Side chains at the interface between a minibinder and a bacterial cupin

A tryptophan on one of the strands is the most distinctive residue of this site on the target, a bacterial cupin. Other nonpolar side chains accompany it, while the loops supply prolines, a serine and a glutamate. The binder is a helical miniprotein of 68 residues. All structures and binding effects here are computed predictions, and none has been measured.

Target sequence: MSSETGTRDDLPRDDRLYDSENAGTMSPEKMQTKLEKHGHVVTSWNDIGSIELPSSAVATMYKVGLPSNEAAPTVFKMWFPPGCTIEVHTHACDYTEFILAGSQRVGGKWLYPGDVRVGLANRGYGPLVAGPDGASVLVIFATGNWQGIPLDGNDGGTLGTDELTGRFETI

Starting binder: GMSLEEIREEVVERAIERLKKGDGKAFDTFKEVVKDYPGLSISTADMFYLDFLFIIMYYAPDLRGKIN

The binder's third helix makes most of the interface, running from the target's Ser55 and Glu87, past Leu53 and Trp146, to Pro28. Each design is one edit to the best design so far and is compared with it, beginning with the starting binder.

D46N, early in the third helix, is predicted to bind worse. The binder's Asp46 rests against the target's Leu53 and hydrogen bonds to the backbone and side chain of Ser55. Asparagine keeps the side-chain bond but loses the backbone one, and the binder shifts. An amide replaces an acceptor oxygen with a donor, which probably suits this loop less well.

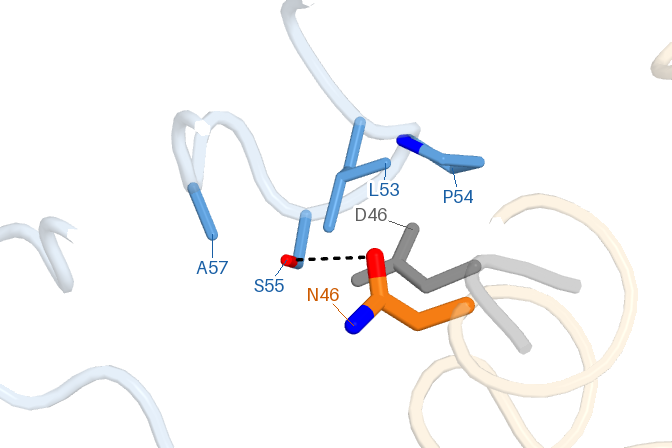
D46N beside the target's Leu53, Pro54 and Ser55, with the old side chain in gray, the new one in orange and target residues in blue. These views use one predicted model apiece and draw its polar contacts as dashes; some don't hold up in repeat predictions, and the text doesn't count them.

L50D, in the middle of that helix, underperforms badly in silico. The binder's Leu50 sits among the target's Leu53, Phe76 and Trp146, whereas the aspartate variant cannot be placed reliably. The likely cause is the cost of burying a charge among nonpolar groups that cannot replace its water.

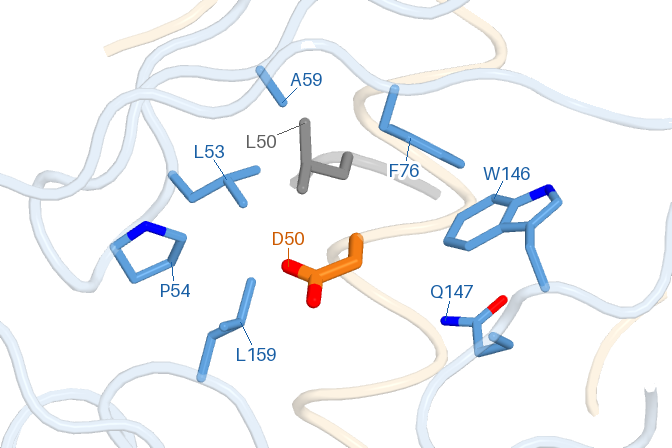
L50D with the target's Leu53, Phe76 and Trp146.

With F30V, in the second helix, predicted binding is worse. The binder's Phe30 only grazes the target's Pro54, and valine makes no lasting contact. The pose moves and the binder's Phe27 leaves Leu53 and Pro54, so the ring at position 30 may support the interface from behind.

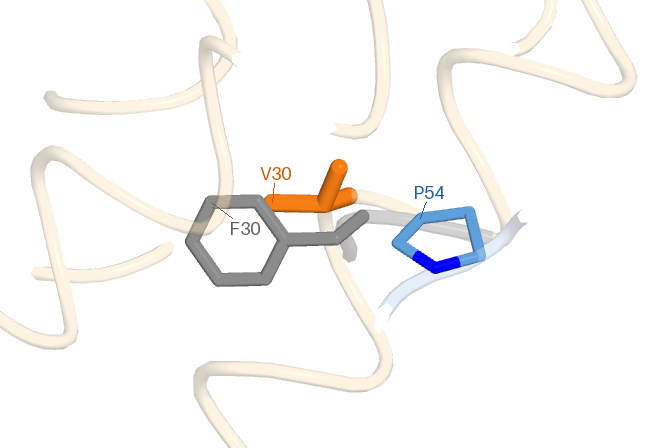
F30V near the target's Pro54.

D46V is predicted to bind far worse. Where aspartate bonded to the target's Ser55, valine offers no side-chain acceptor, and its branched shape is also less comfortable in a helix. Either could contribute, but there is no dependable model of this complex to inspect.

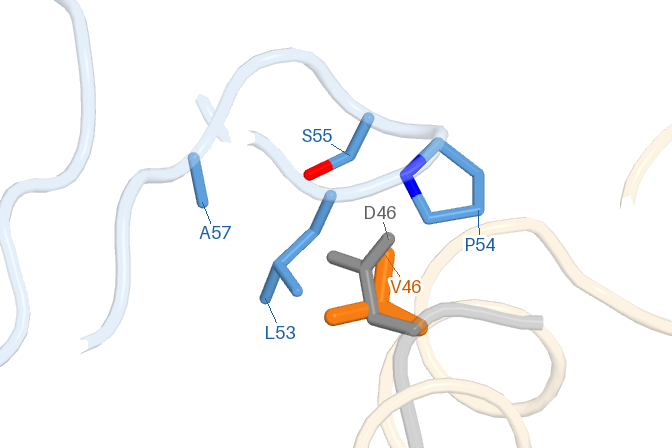
D46V laid onto the earlier design's pose, with the target's Leu53, Pro54 and Ser55.

R8V, in the first helix, performs about the same in silico and is not kept. The binder's Arg8 just brushes the target's Gln147, and valine has no stable partner. The pose shifts, and the binder loses side-chain hydrogen bonds from Ser43 to the target's Glu87 and from Asp51 to Gln147. These may matter little, or be offset by new packing such as the binder's Ile67 against the target's Ile51.

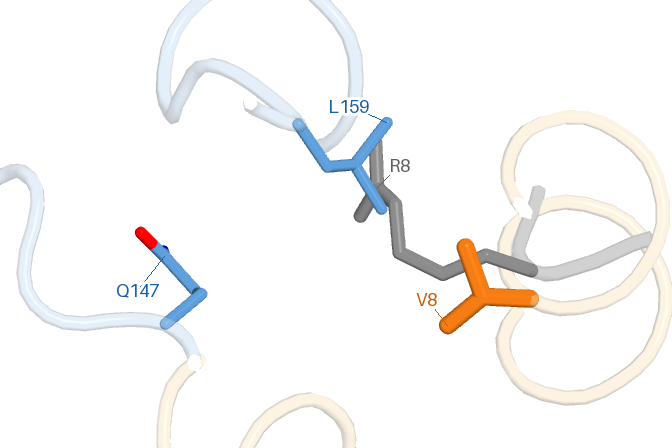
R8V with the target's Gln147 and Leu159.

F30K underperforms the starting binder in silico. Lysine, like phenylalanine, only skims the target's Pro54, but the binder moves and its Tyr49 comes away from the target's Ile51 and Leu53. New contacts near the target's C-terminus do not make up the difference. A flexible, charged chain may be a poorer internal support than the ring.

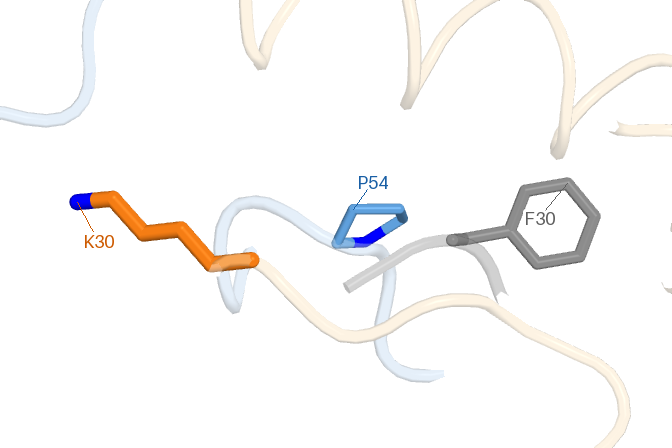
F30K near the target's Pro54, with the old binder laid onto the new pose.

D51E, in the third helix, leaves predicted binding essentially unchanged, so aspartate stays. The binder's Asp51 hydrogen bonds to the target's Gln147, while the longer glutamate gives that up for a glancing touch on Trp146. This again suggests that the Gln147 bond is worth little.

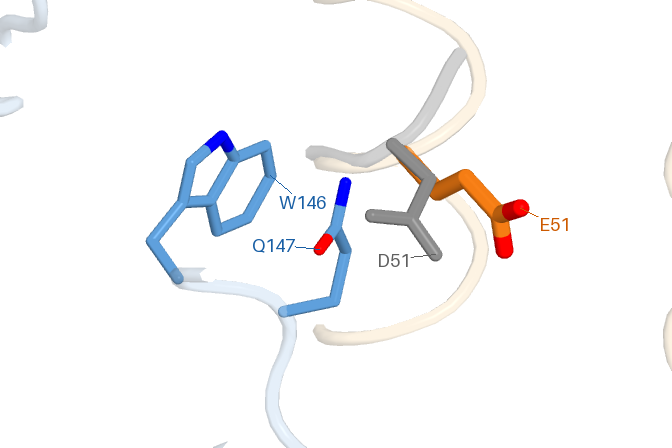
D51E with the target's Trp146 and Gln147.

M47L, also in the third helix, is predicted to bind worse. The binder's Met47 lies against the target's His89, Gly148 and Pro150, and leucine no longer reaches His89. Both side chains are hydrophobic, so the difference may lie in methionine's slender, flexible shape.

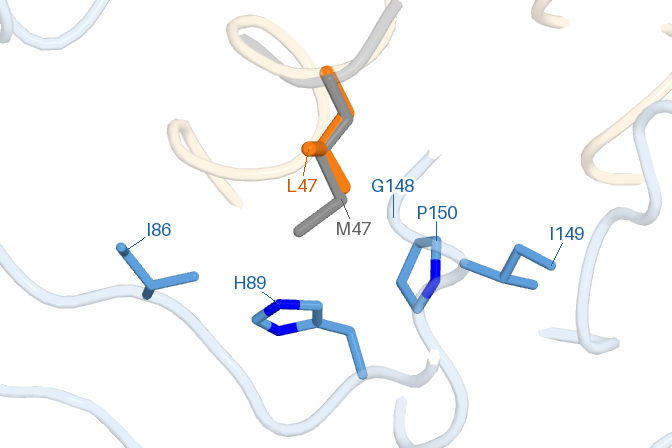
M47L among the target's His89, Gly148 and Pro150.

F30G also underperforms in silico. Glycine remains marginally in touch with the target's Pro54, but the pose changes and the binder's Phe27 loses Leu53 and Pro54. Valine, lysine and glycine all displace the binder, which fits a structural role for Phe30 despite its faint direct contact.

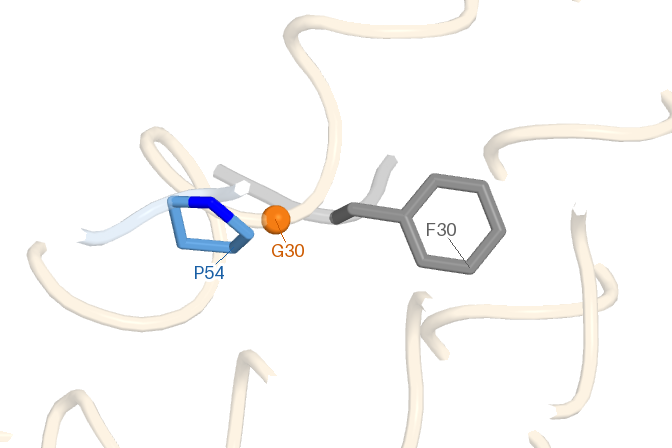
G-for-F edit F30G near the target's Pro54.

For Y49I, in the third helix, the prediction is worse binding. The binder's Tyr49 spans the target's Ile51, Leu53 and Pro54. Isoleucine holds only Pro54, and the binder's Phe27 loses its packing as the pose shifts. A broad ring seems to cover this stretch better than a compact, branched group.

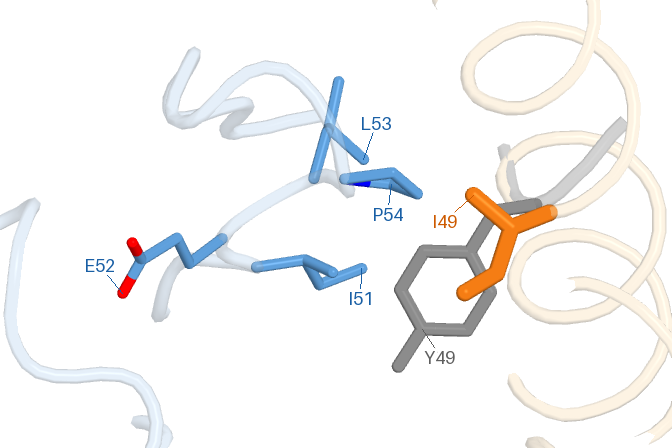
Y49I with the target's Ile51, Leu53 and Pro54.

S43R, near the start of the third helix, is predicted to bind worse. The binder's Ser43 nestles against the target's Ile86 and hydrogen bonds to the backbone and side chain of Glu87. Arginine touches those residues without the bonds, and the neighbouring binder residue Thr44 loses Glu87 and Pro150. Opposite charges might look attractive here, but no salt bridge appears, perhaps because arginine is too long for so close an approach.

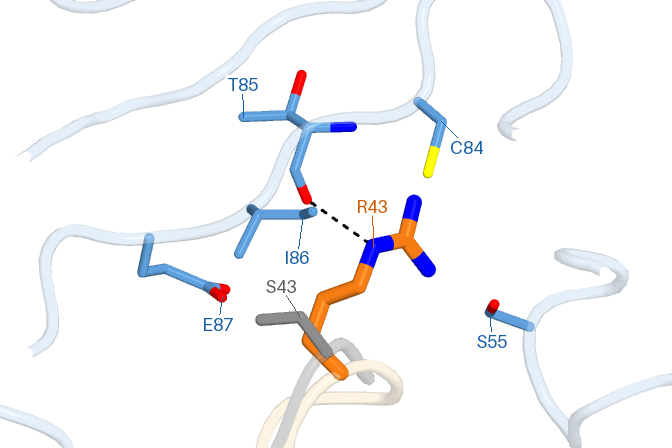
S43R with the target's Thr85, Ile86 and Glu87.

K31M, in the second helix, outperforms the starting binder in silico by a wide margin and becomes the best design so far. The binder's Lys31 has no consistent target contact, whereas methionine settles against the target's Pro54. An uncharged chain plausibly suits the nonpolar proline ring better. Elsewhere, the binder's Arg8 bonds to the backbone of Gly148 and its Tyr58 reaches Tyr62. Some contacts go, including the bond from the binder's Ser43 to the Glu87 side chain, which therefore looks dispensable.

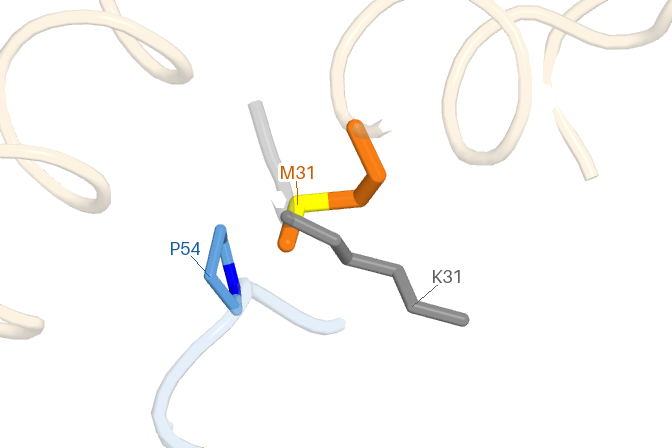
K31M beside the target's Pro54.

D46N, now on top of K31M, is predicted to bind far worse. Aspartate's hydrogen bonds to the target's Ser55 disappear, leaving asparagine in only faint contact with the loop. The binder's Met31 and Ile42 also lose Pro54, suggesting that Asp46 holds the surrounding packing in register.

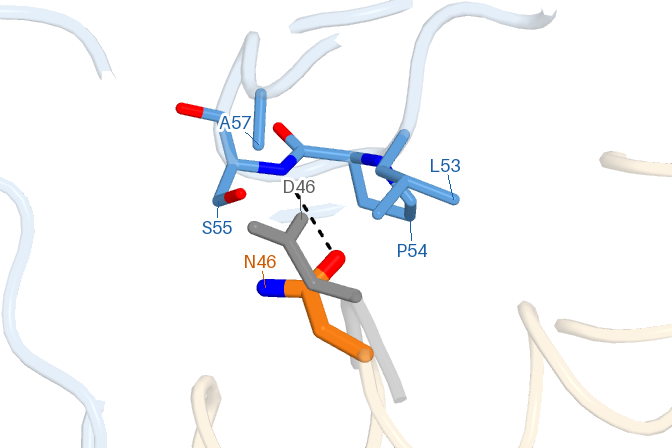
D46N in the K31M background, with the target's Leu53, Pro54 and Ser55.

S43R in the same background underperforms heavily in silico. Arginine trades serine's hydrogen bond to the target's Glu87 backbone for one to the Thr85 backbone and spreads over Ser55 and Cys84. The binder's Thr44 again loses Pro150. Touching more residues apparently cannot replace the close fit of serine.

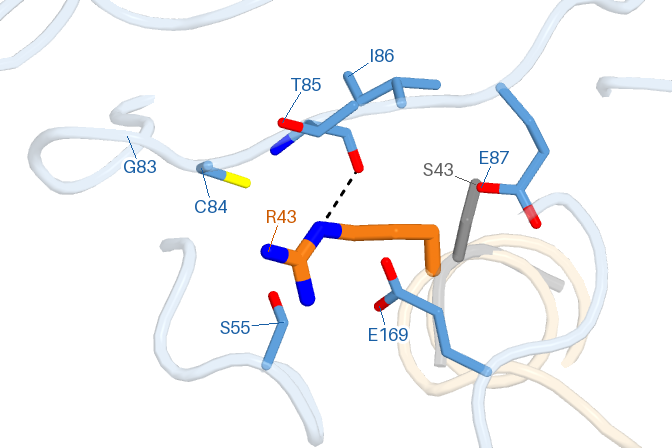
S43R in the K31M background, with the target's Ser55, Cys84, Thr85 and Glu87.

A45L, in the third helix, is predicted to bind better and joins K31M in the best design so far. Alanine and leucine both contact the target's Pro54, and the larger side chain probably buries more of it. The binder's Tyr58 gains the target's Met61, while its Met31 loses Pro54, Leu50 loses Phe76 and Arg8 loses the Gly148 bond. Such mixed changes explain the gain only in part.

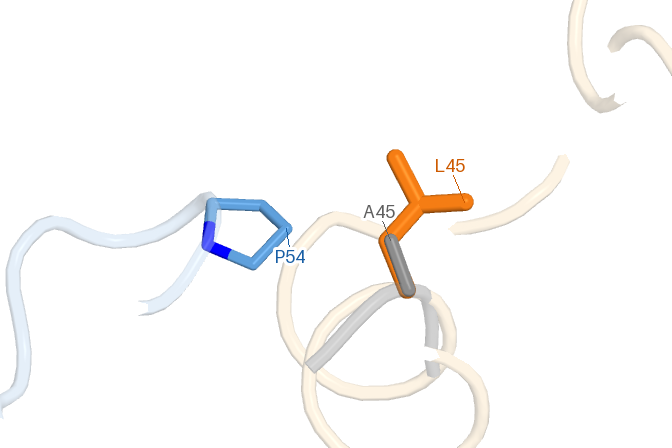
A45L beside the target's Pro54.

Adding M47L to this double variant gives worse predicted binding. This time leucine keeps methionine's partners on the target, His89, Gly148 and Pro150, so losing His89 cannot be the general explanation. The contacts do not account for the result, though a subtler difference in fit might.

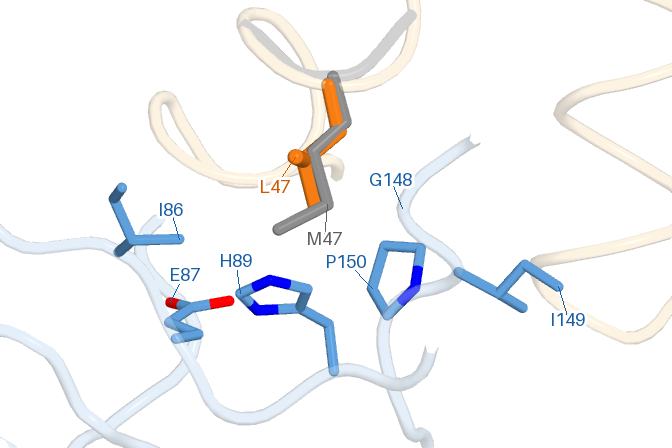
M47L in the K31M and A45L background, with the target's His89, Gly148 and Pro150.

I67H, in the binder's C-terminal tail, underperforms the best design so far in silico. Ile67 leans on the target's Ile51, while the more polar histidine finds no steady hold, and the binder's Tyr58 loses Met61. Even this peripheral hydrophobic contact appears to contribute.

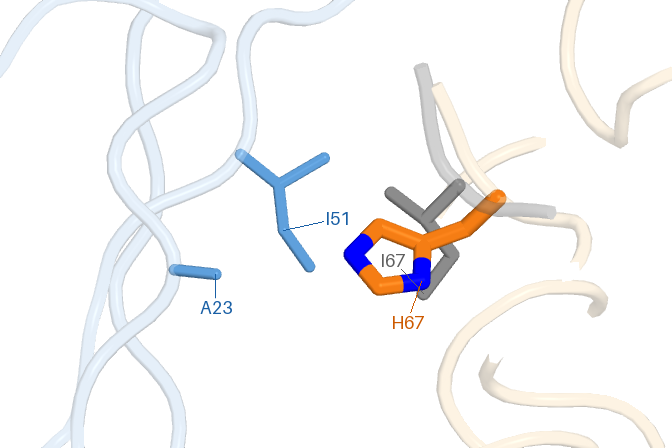
I67H with the target's Ala23 and Ile51.

The best design overall carries K31M and A45L. It is predicted to bind far better than the starting binder, and its interface is modelled with confidence.

Final binder: GMSLEEIREEVVERAIERLKKGDGKAFDTFMEVVKDYPGLSISTLDMFYLDFLFIIMYYAPDLRGKIN

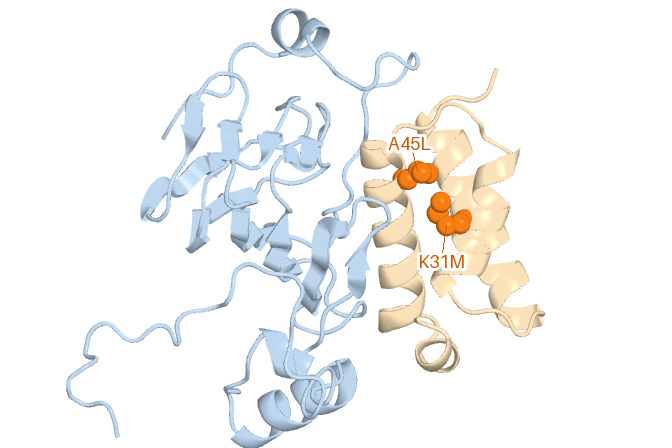
The final complex, with the target in pale blue, the binder in pale orange and the side chains changed by K31M and A45L as orange spheres.

Against this target, the predictions favor a helix with short polar anchors at one end and a hydrophobic face along its length. The anchors are the binder's Asp46, accepting hydrogen bonds from the target's Ser55, and its small Ser43, bonded to the Glu87 backbone. Along the face, they favor methionine at binder position 47 against His89, Gly148 and Pro150, tyrosine at 49 over Leu53 and Pro54, and leucine at 50 against Leu53 and Trp146. The binder's Phe54 and Tyr58 extend the modelled face toward the target's Met61 and Lys63, although no edit tests them.

Around the target's Pro54, the predictions favor nonpolar bulk, with methionine at binder position 31, leucine at 45 and phenylalanine retained at 30. They also prefer isoleucine at 67, beside the target's Ile51, while binder positions 8 and 51 tolerate the edits tried. They argue against a buried carboxylate at 50, arginine at 43, removing the rings at 30 or 49, and assuming that swaps as modest as D46N or M47L are harmless.